# Redesigning a minibinder for the nonstructural protein of Microvirus sp.

The target is the nonstructural protein of Microvirus sp., possibly one domain of it.

Target sequence: MQLVALSVFDLKGEFFFPPFFARNEQEGRRSFMNLCRDKSTNIGLNPDDFNLLSIGSFDDSTGLFSPNANGVALFLCNGSSAITP

Starting binder, the first parent sequence: MSAAEELAREERRAQELVERGDEEGLARALREVLEERGYPESTARADGRFIARLMRKAENKEAVRVNLRGLFKDLAERERRQQ

Computed backbone of the complex, before any changes:
Amino acid sequence: MQLVALSVFDLKGEFFFPPFFARNEQEGRRSFMNLCRDKSTNIGLNPDDFNLLSIGSFDDSTGLFSPNANGVALFLCNGSSAITP
Amino acid sequence: MSAAEELAREERRAQELVERGDEEGLARALREVLEERGYPESTARADGRFIARLMRKAENKEAVRVNLRGLFKDLAERERRQQ
Repeated sequence: MQLVALSVFDLKGEFFFPPFFARNEQEGRRSFMNLCRDKSTNIGLNPDDFNLLSIGSFDDSTGLFSPNANGVALFLCNGSSAITP
Repeated sequence: MSAAEELAREERRAQELVERGDEEGLARALREVLEERGYPESTARADGRFIARLMRKAENKEAVRVNLRGLFKDLAERERRQQ
């Protein structure tokens, strides 16, 4: 089955975090939003400074990673999107 | 004057800057869009530059256009949630 590969980009540090995987994009977004709400982490203290991107897919039956069709990470949301009243 | 109409216009302007290859203009336009919506100045500058710098890294403009659509989709969703 195909997993979504995701990464968090630190806008101030200009680097991507090690990737993480989810069963679908929405699950990955939910995980990121939870990190943005966790004030014990740097992401949670400064969610505006972090973007969530999809970077490819991973087939857990073959172990093969496939990058996005355009060869670049795809912007999904900024951490400020997790902040709701 | 609707928020959705304003975002659509701003996205069209950003896409035109991609077509012209105007990286600095794109970074500035995106910074303005984000600042108007309450993003801190430093974040708006950094995020605008992140997107605009894709013009150097990507082999073609489609990668930049896809990321612009993602950014403006995120902004539109935020505005709906605030209503």

Structures and outcomes alike are computed, the effects being judged from scores of the modelled interface and not from any experiment.

## 1. I51A and D74N

What happens when two helix residues of the binder change together? I51, in helix 3, only grazes the target's F75. D74, in helix 4, lies against the target's F75 and C77 and hydrogen-bonds to its S81. The swaps are I51A and D74N.

Result: The mutant underperforms the parent sequence in silico, so neither swap is kept. Its new contacts can't be modelled with confidence. One likely factor is that asparagine lacks aspartate's negative charge, but the pair doesn't show which swap matters.

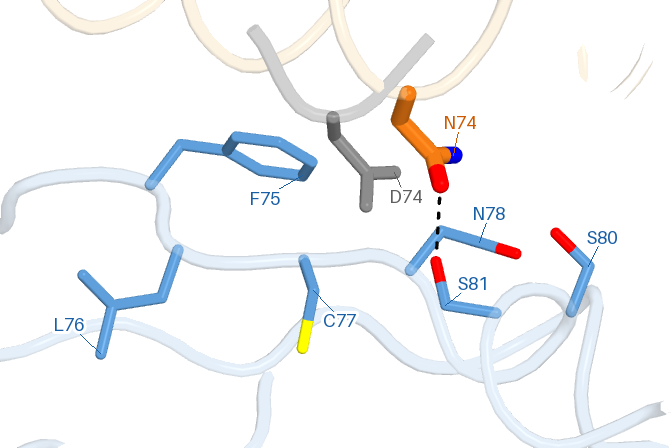
Close-up of D74N, with the old side chain in gray, the new one in orange and the target's F75, L76, C77, N78, S80 and S81 in blue. Dashes in these pictures mark polar contacts in a single prediction; some don't hold up in repeat predictions, and the text doesn't count them.

## 2. F50L and R53S

Can helix 3 of the binder manage with a smaller hydrophobic residue and no arginine? F50 sits among the target's F9, L11, F16 and L53, while R53 forms a salt bridge with the target's E14. The swaps are F50L and R53S.

Result: The modelled interface deteriorates, and the parent sequence stays in place. No reliable pose shows what L50 and S53 touch. Serine carries no charge to pair with E14, which may explain part of the loss. The effect of F50L can't be separated here.

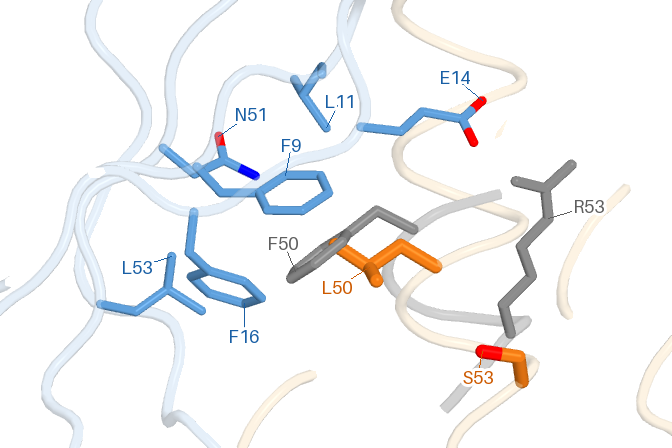
Close-up of F50L and R53S, with the target's F9, L11, E14, F16, N51 and L53.

## 3. N67L

Would a greasy side chain suit the middle of helix 4? The binder's N67 hydrogen-bonds through its side chain to the backbone of the target's A73 and F75, and also rests against L74. The only swap is N67L.

Result: This swap is expected to hurt binding, and it is dropped. The new contacts are uncertain. Leucine is similar in size to asparagine but can't form side-chain hydrogen bonds, so the loss of those two bonds is the probable cause.

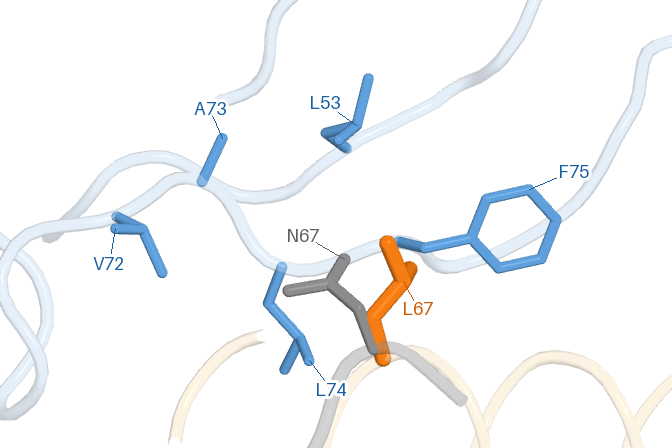
Close-up of N67L, laid onto the earlier design's pose, with the target's L53, V72, A73, L74 and F75.

## 4. F50E and A58G

What if position 50 carries a charge? The binder's F50 still sits among F9, L11, F16 and L53 of the target. A58, in the loop after helix 3, lightly touches the target's V72. The swaps are F50E and A58G.

Result: In silico, the mutant falls behind the parent sequence, which is retained. Its contacts can't be assigned with confidence. A charged glutamate is a poor match for a largely hydrophobic patch, a likely reason for the decline, though A58G may contribute.

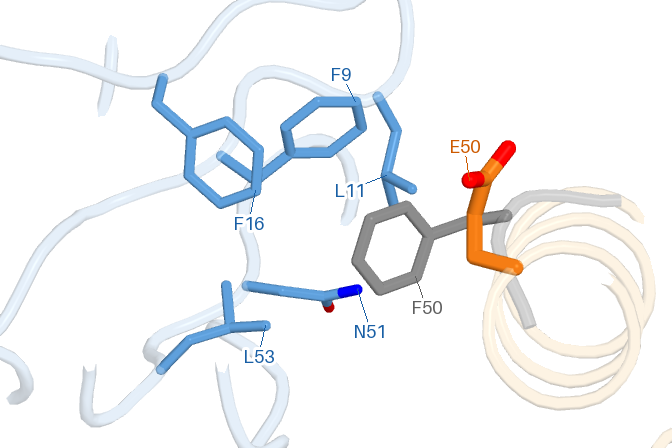
Close-up of F50E, with the target's F9, L11, F16, N51 and L53.

## 5. G70N

Does a side chain help where helix 4 has none? The binder's G70 makes only slight contact with the target's F75 and L76. The only swap is G70N.

Result: The mutant outperforms the parent sequence in silico and becomes the new parent. N70 of the binder now hydrogen-bonds to the backbone of the target's F75 and lies against that residue. Elsewhere, the binder's R81 gains a hydrogen bond to the backbone of the target's S81. Asparagine offers a polar side chain that glycine lacks, which probably accounts for the new bond at position 70.

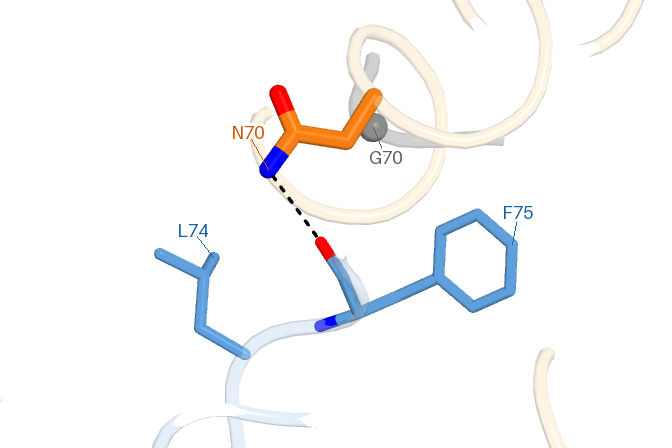
Close-up of G70N, with the target's L74 and F75.

## 6. E59D and N67S

Can two polar residues be shortened while staying polar? E59, in the binder's loop, brushes the target's A69 and N70. N67, in helix 4, keeps its hydrogen bonds to the backbone of A73 and F75 and its contact with L74. The swaps are E59D and N67S.

Result: The modelled interface deteriorates badly, and both swaps are discarded. No dependable pose exists for either new residue. Serine is polar but shorter than asparagine, so it may not reach both backbone partners. The share due to E59D is unknown.

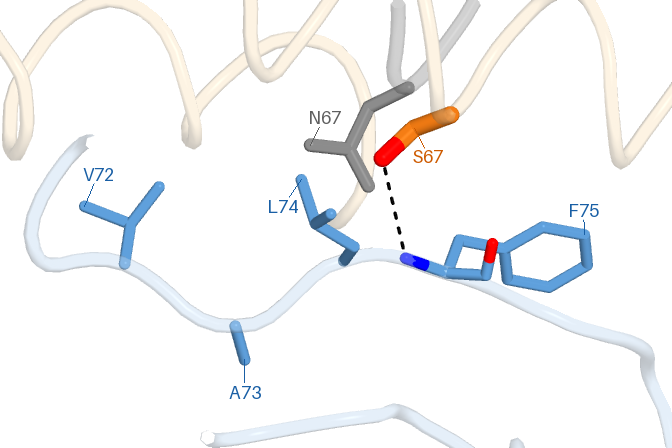
Close-up of N67S, with the target's V72, A73, L74 and F75.

## 7. F50L and I51F

What if the large aromatic residue moves one place along helix 3? The binder's F50 contacts the target's F9, L11, F16 and L53, while its neighbor I51 barely meets F75. The swaps are F50L and I51F.

Result: A large improvement is predicted, and both swaps carry forward. L50 keeps contact with F9, while F51 now lies against F75. The binder's T43 gains L11, A46 gains E14 and A58 gains V72. In exchange, Y39 loses N78, and T43 loses its contact and hydrogen bond with D48 and D49 respectively. A plausible reason is that phenylalanine gives F75 a larger, aromatic partner than isoleucine did, but the two swaps are not tested apart.

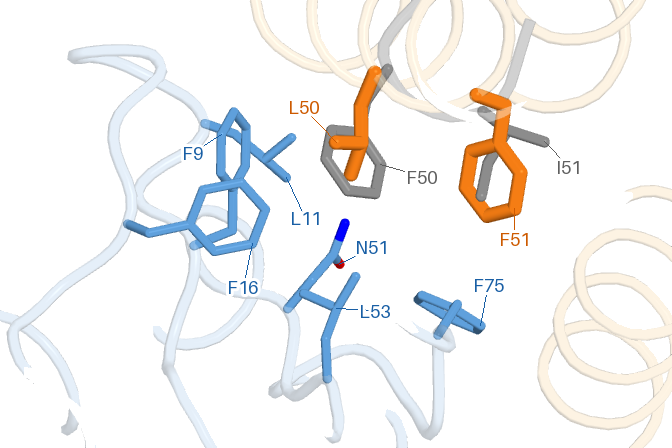
Close-up of F50L and I51F, with the target's F9, L11, F16, N51, L53 and F75.

## 8. K57E and E59K

Does it matter which way round two opposite charges sit? K57, near the end of the binder's helix 3, skims the target's V72. E59, in the loop, touches the target's N70 and shares a backbone-to-backbone hydrogen bond with it. The swaps are K57E and E59K.

Result: The mutant is expected to help binding and replaces its parent. E57 still only skims V72. K59 keeps the backbone bond and the contact with N70, and adds G71. T43 regains a hydrogen bond to D49, while R78 loses its contacts with N78 and S81. Lysine's longer side chain may explain the added reach, though the credit can't be divided.

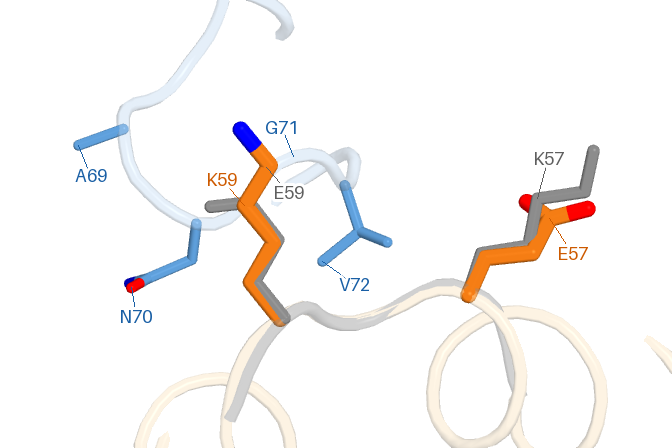
Close-up of E59K and K57E, with the target's A69, N70, G71 and V72.

## 9. E36R

Can a charge reversal away from the interface be felt? The binder's E36, in helix 2, has no lasting contact with the target. The only swap is E36R.

Result: Performance in silico is essentially unchanged, so the parent sequence stands. R36 finds no lasting partner on the target either, which fits the flat outcome. The binder's Y39 does come to rest against D48.

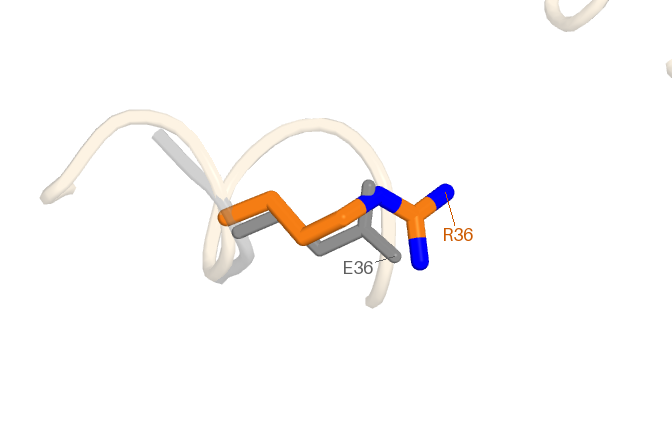
Close-up of E36R, where no target residue is close enough to be drawn.

## 10. N60L and N70W

Would more hydrophobic bulk strengthen the loop and helix 4? The binder's N60 lightly touches the target's N70. The binder's own N70 hydrogen-bonds to the backbone of F75 and lies against it. The swaps are N60L and N70W.

Result: The mutant underperforms by a wide margin and is set aside. Its contacts can't be modelled with confidence. Tryptophan is much bulkier than asparagine and may not fit the same space, but N60L could share the blame.

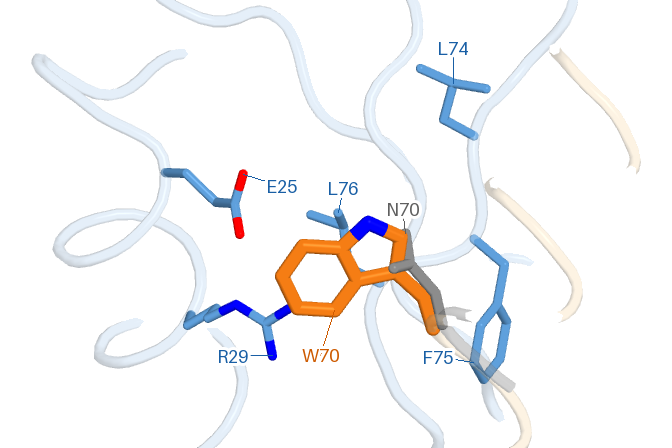
Close-up of N70W, with the target's E25, R29, L74, F75 and L76.

## 11. V66E

Can a hydrophobic contact in helix 4 tolerate a charged residue? The binder's V66 rests against the target's L74. The only swap is V66E.

Result: No meaningful change is predicted, and V66 is kept. E66 still lies against L74. The hydrocarbon part of glutamate's side chain may stand in for valine.

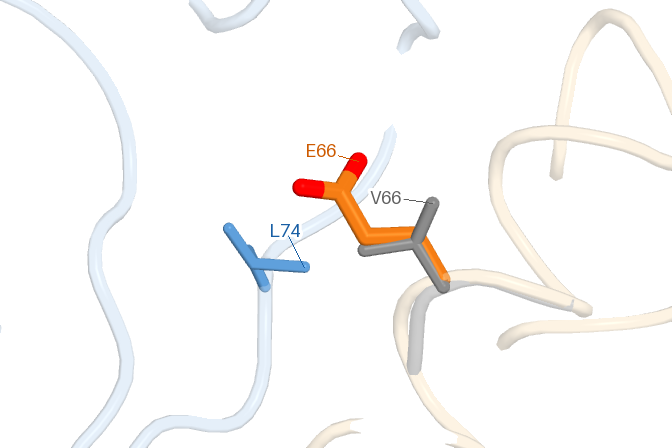
Close-up of V66E, with the target's L74.

## 12. L54A and R78S

How much do two larger side chains contribute at the margins? L54, in the binder's helix 3, has light contact with the target's L53, V72 and A73. R78, in helix 4, has light contact with S80 and S81. The swaps are L54A and R78S.

Result: The modelled interface deteriorates, and the parent sequence is retained. A54 keeps only a faint touch on V72, and S78 only one on S80. The binder's S42 also loses its hydrogen bond to K12. Both new side chains are smaller, which probably explains the thinner contact, but the two effects stay entangled.

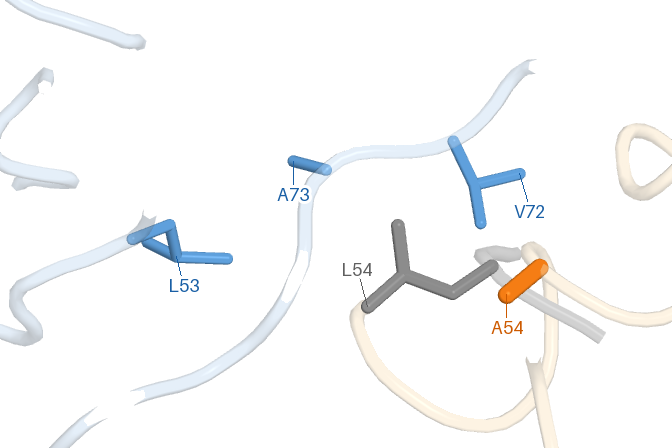
Close-up of L54A, with the target's L53, V72 and A73.

## 13. R49P and F51T

What do a salt bridge and an aromatic contact mean to helix 3? In the current parent sequence, the binder's R49 forms a salt bridge with E14 and F51 lies against F75. The swaps are R49P and F51T.

Result: This mutant is expected to hurt binding severely, and it is rejected. No trustworthy contacts remain to describe. Proline tends to disrupt helices and has no charge for E14, a likely contributor alongside the loss of the aromatic ring at position 51.

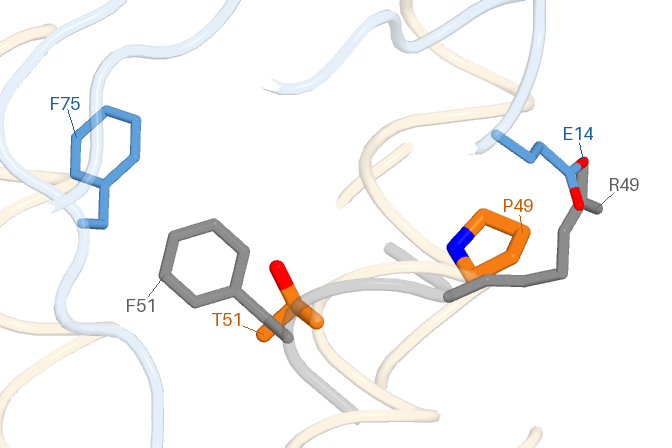
Close-up of R49P and F51T, with the target's E14 and F75.

## 14. S42T

Is one extra methyl group noticeable at the start of helix 3? The binder's S42 hydrogen-bonds to the target's K12. The only swap is S42T.

Result: The mutant performs on a par with the parent sequence, so S42 remains. T42 merely brushes K12, while Y39 settles against D48. That new contact may offset the lost bond, but the contacts alone don't settle it.

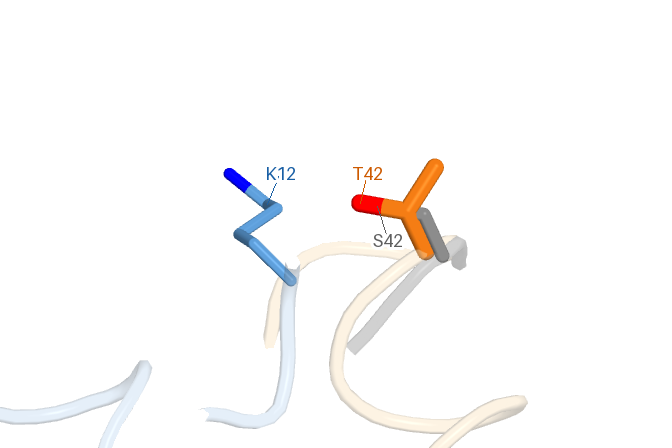
Close-up of S42T, with the target's K12.

## 15. D47Q and L54I

Can helix 3 be tuned by removing a charge and reshaping a hydrophobic residue? The binder's D47 touches the target's L11 and hydrogen-bonds to N51. L54 has light contact with L53, V72 and A73. The swaps are D47Q and L54I.

Result: The mutant outperforms its parent in silico, and both swaps are adopted. Q47 keeps the contacts D47 had, I54 rests more firmly against V72, and Y39 gains D48. The differently branched isoleucine may suit V72 better, although the pair leaves D47Q's share open.

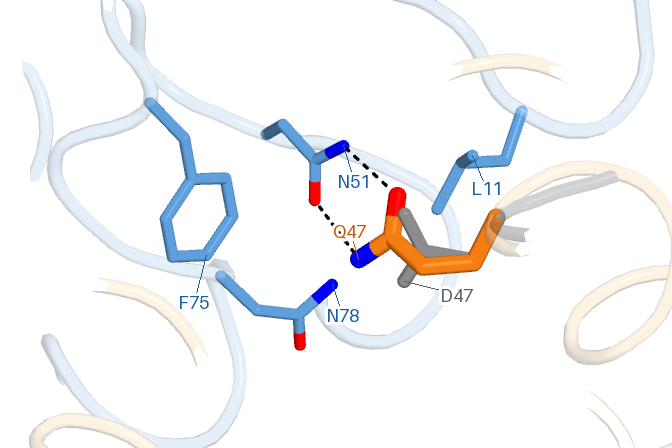
Close-up of D47Q, with the target's L11, N51, F75 and N78.

## 16. N60T and V66E

Does glutamate at position 66 behave differently beside a changed loop? The binder's N60 hydrogen-bonds to the target's N70, and V66 lightly touches L74. The swaps are N60T and V66E.

Result: The prediction barely moves, and the parent sequence is left as it is. T60 has no lasting contact, whereas E66 lies against L74. The gain at one position may balance the loss at the other.

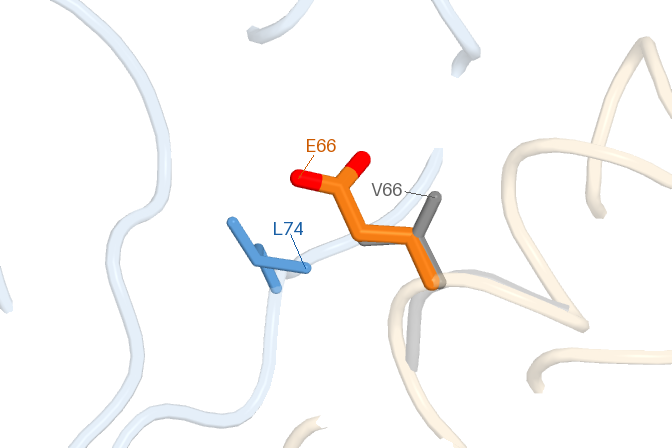
Close-up of V66E, with the target's L74.

## The final design

The best design overall is the mutant from trial 15. It carries D47Q, F50L, I51F, L54I, K57E, E59K and G70N, and is predicted to be far better than the starting binder.

Final binder sequence: MSAAEELAREERRAQELVERGDEEGLARALREVLEERGYPESTARAQGRLFARIMREAKNKEAVRVNLRNLFKDLAERERRQQ

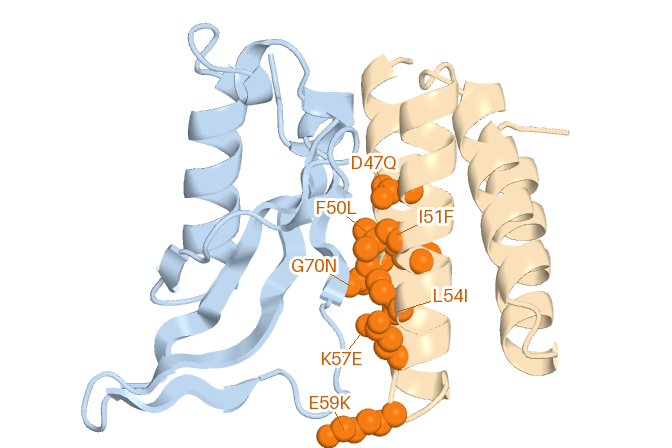
The whole final complex, with the target in pale blue, the binder in pale orange and the side chains that differ from the start as orange spheres.

## What this target wants from a binder

The predictions favor two binder helices sharing the work, with a loop between them. In helix 3, they favor leucine at 50 near F9 together with phenylalanine at 51 against F75. Leucine at 50 does poorly when paired with R53S, so its value seems to depend on its company. Glutamate at 50 and threonine at 51 both appear in losing pairs. A hydrophobic residue that fills the space by V72 is favored at 54, with isoleucine ahead of leucine and alanine behind, again only in pairs. An arginine facing E14 also looks worth keeping.

In helix 4, the clearest lesson is asparagine at 67. Leucine fails there alone, and serine fails alongside E59D, so both polarity and reach seem to matter. Asparagine at 70 helps by itself, while tryptophan there is best avoided, with the caution that it was tried only with N60L. Aspartate at 74 is the safer choice near S81.

In the loop, lysine at 59 looks favorable next to N70 and G71, provided K57E comes with it. Positions 36, 42 and 66 tolerate the swaps tried, so they offer freedom more than gain. Overall, the predictions favor hydrophobic side chains against F9, F75 and V72, polar ones that reach the backbone around A73 and F75, and caution about placing charge or excess bulk where those contacts form.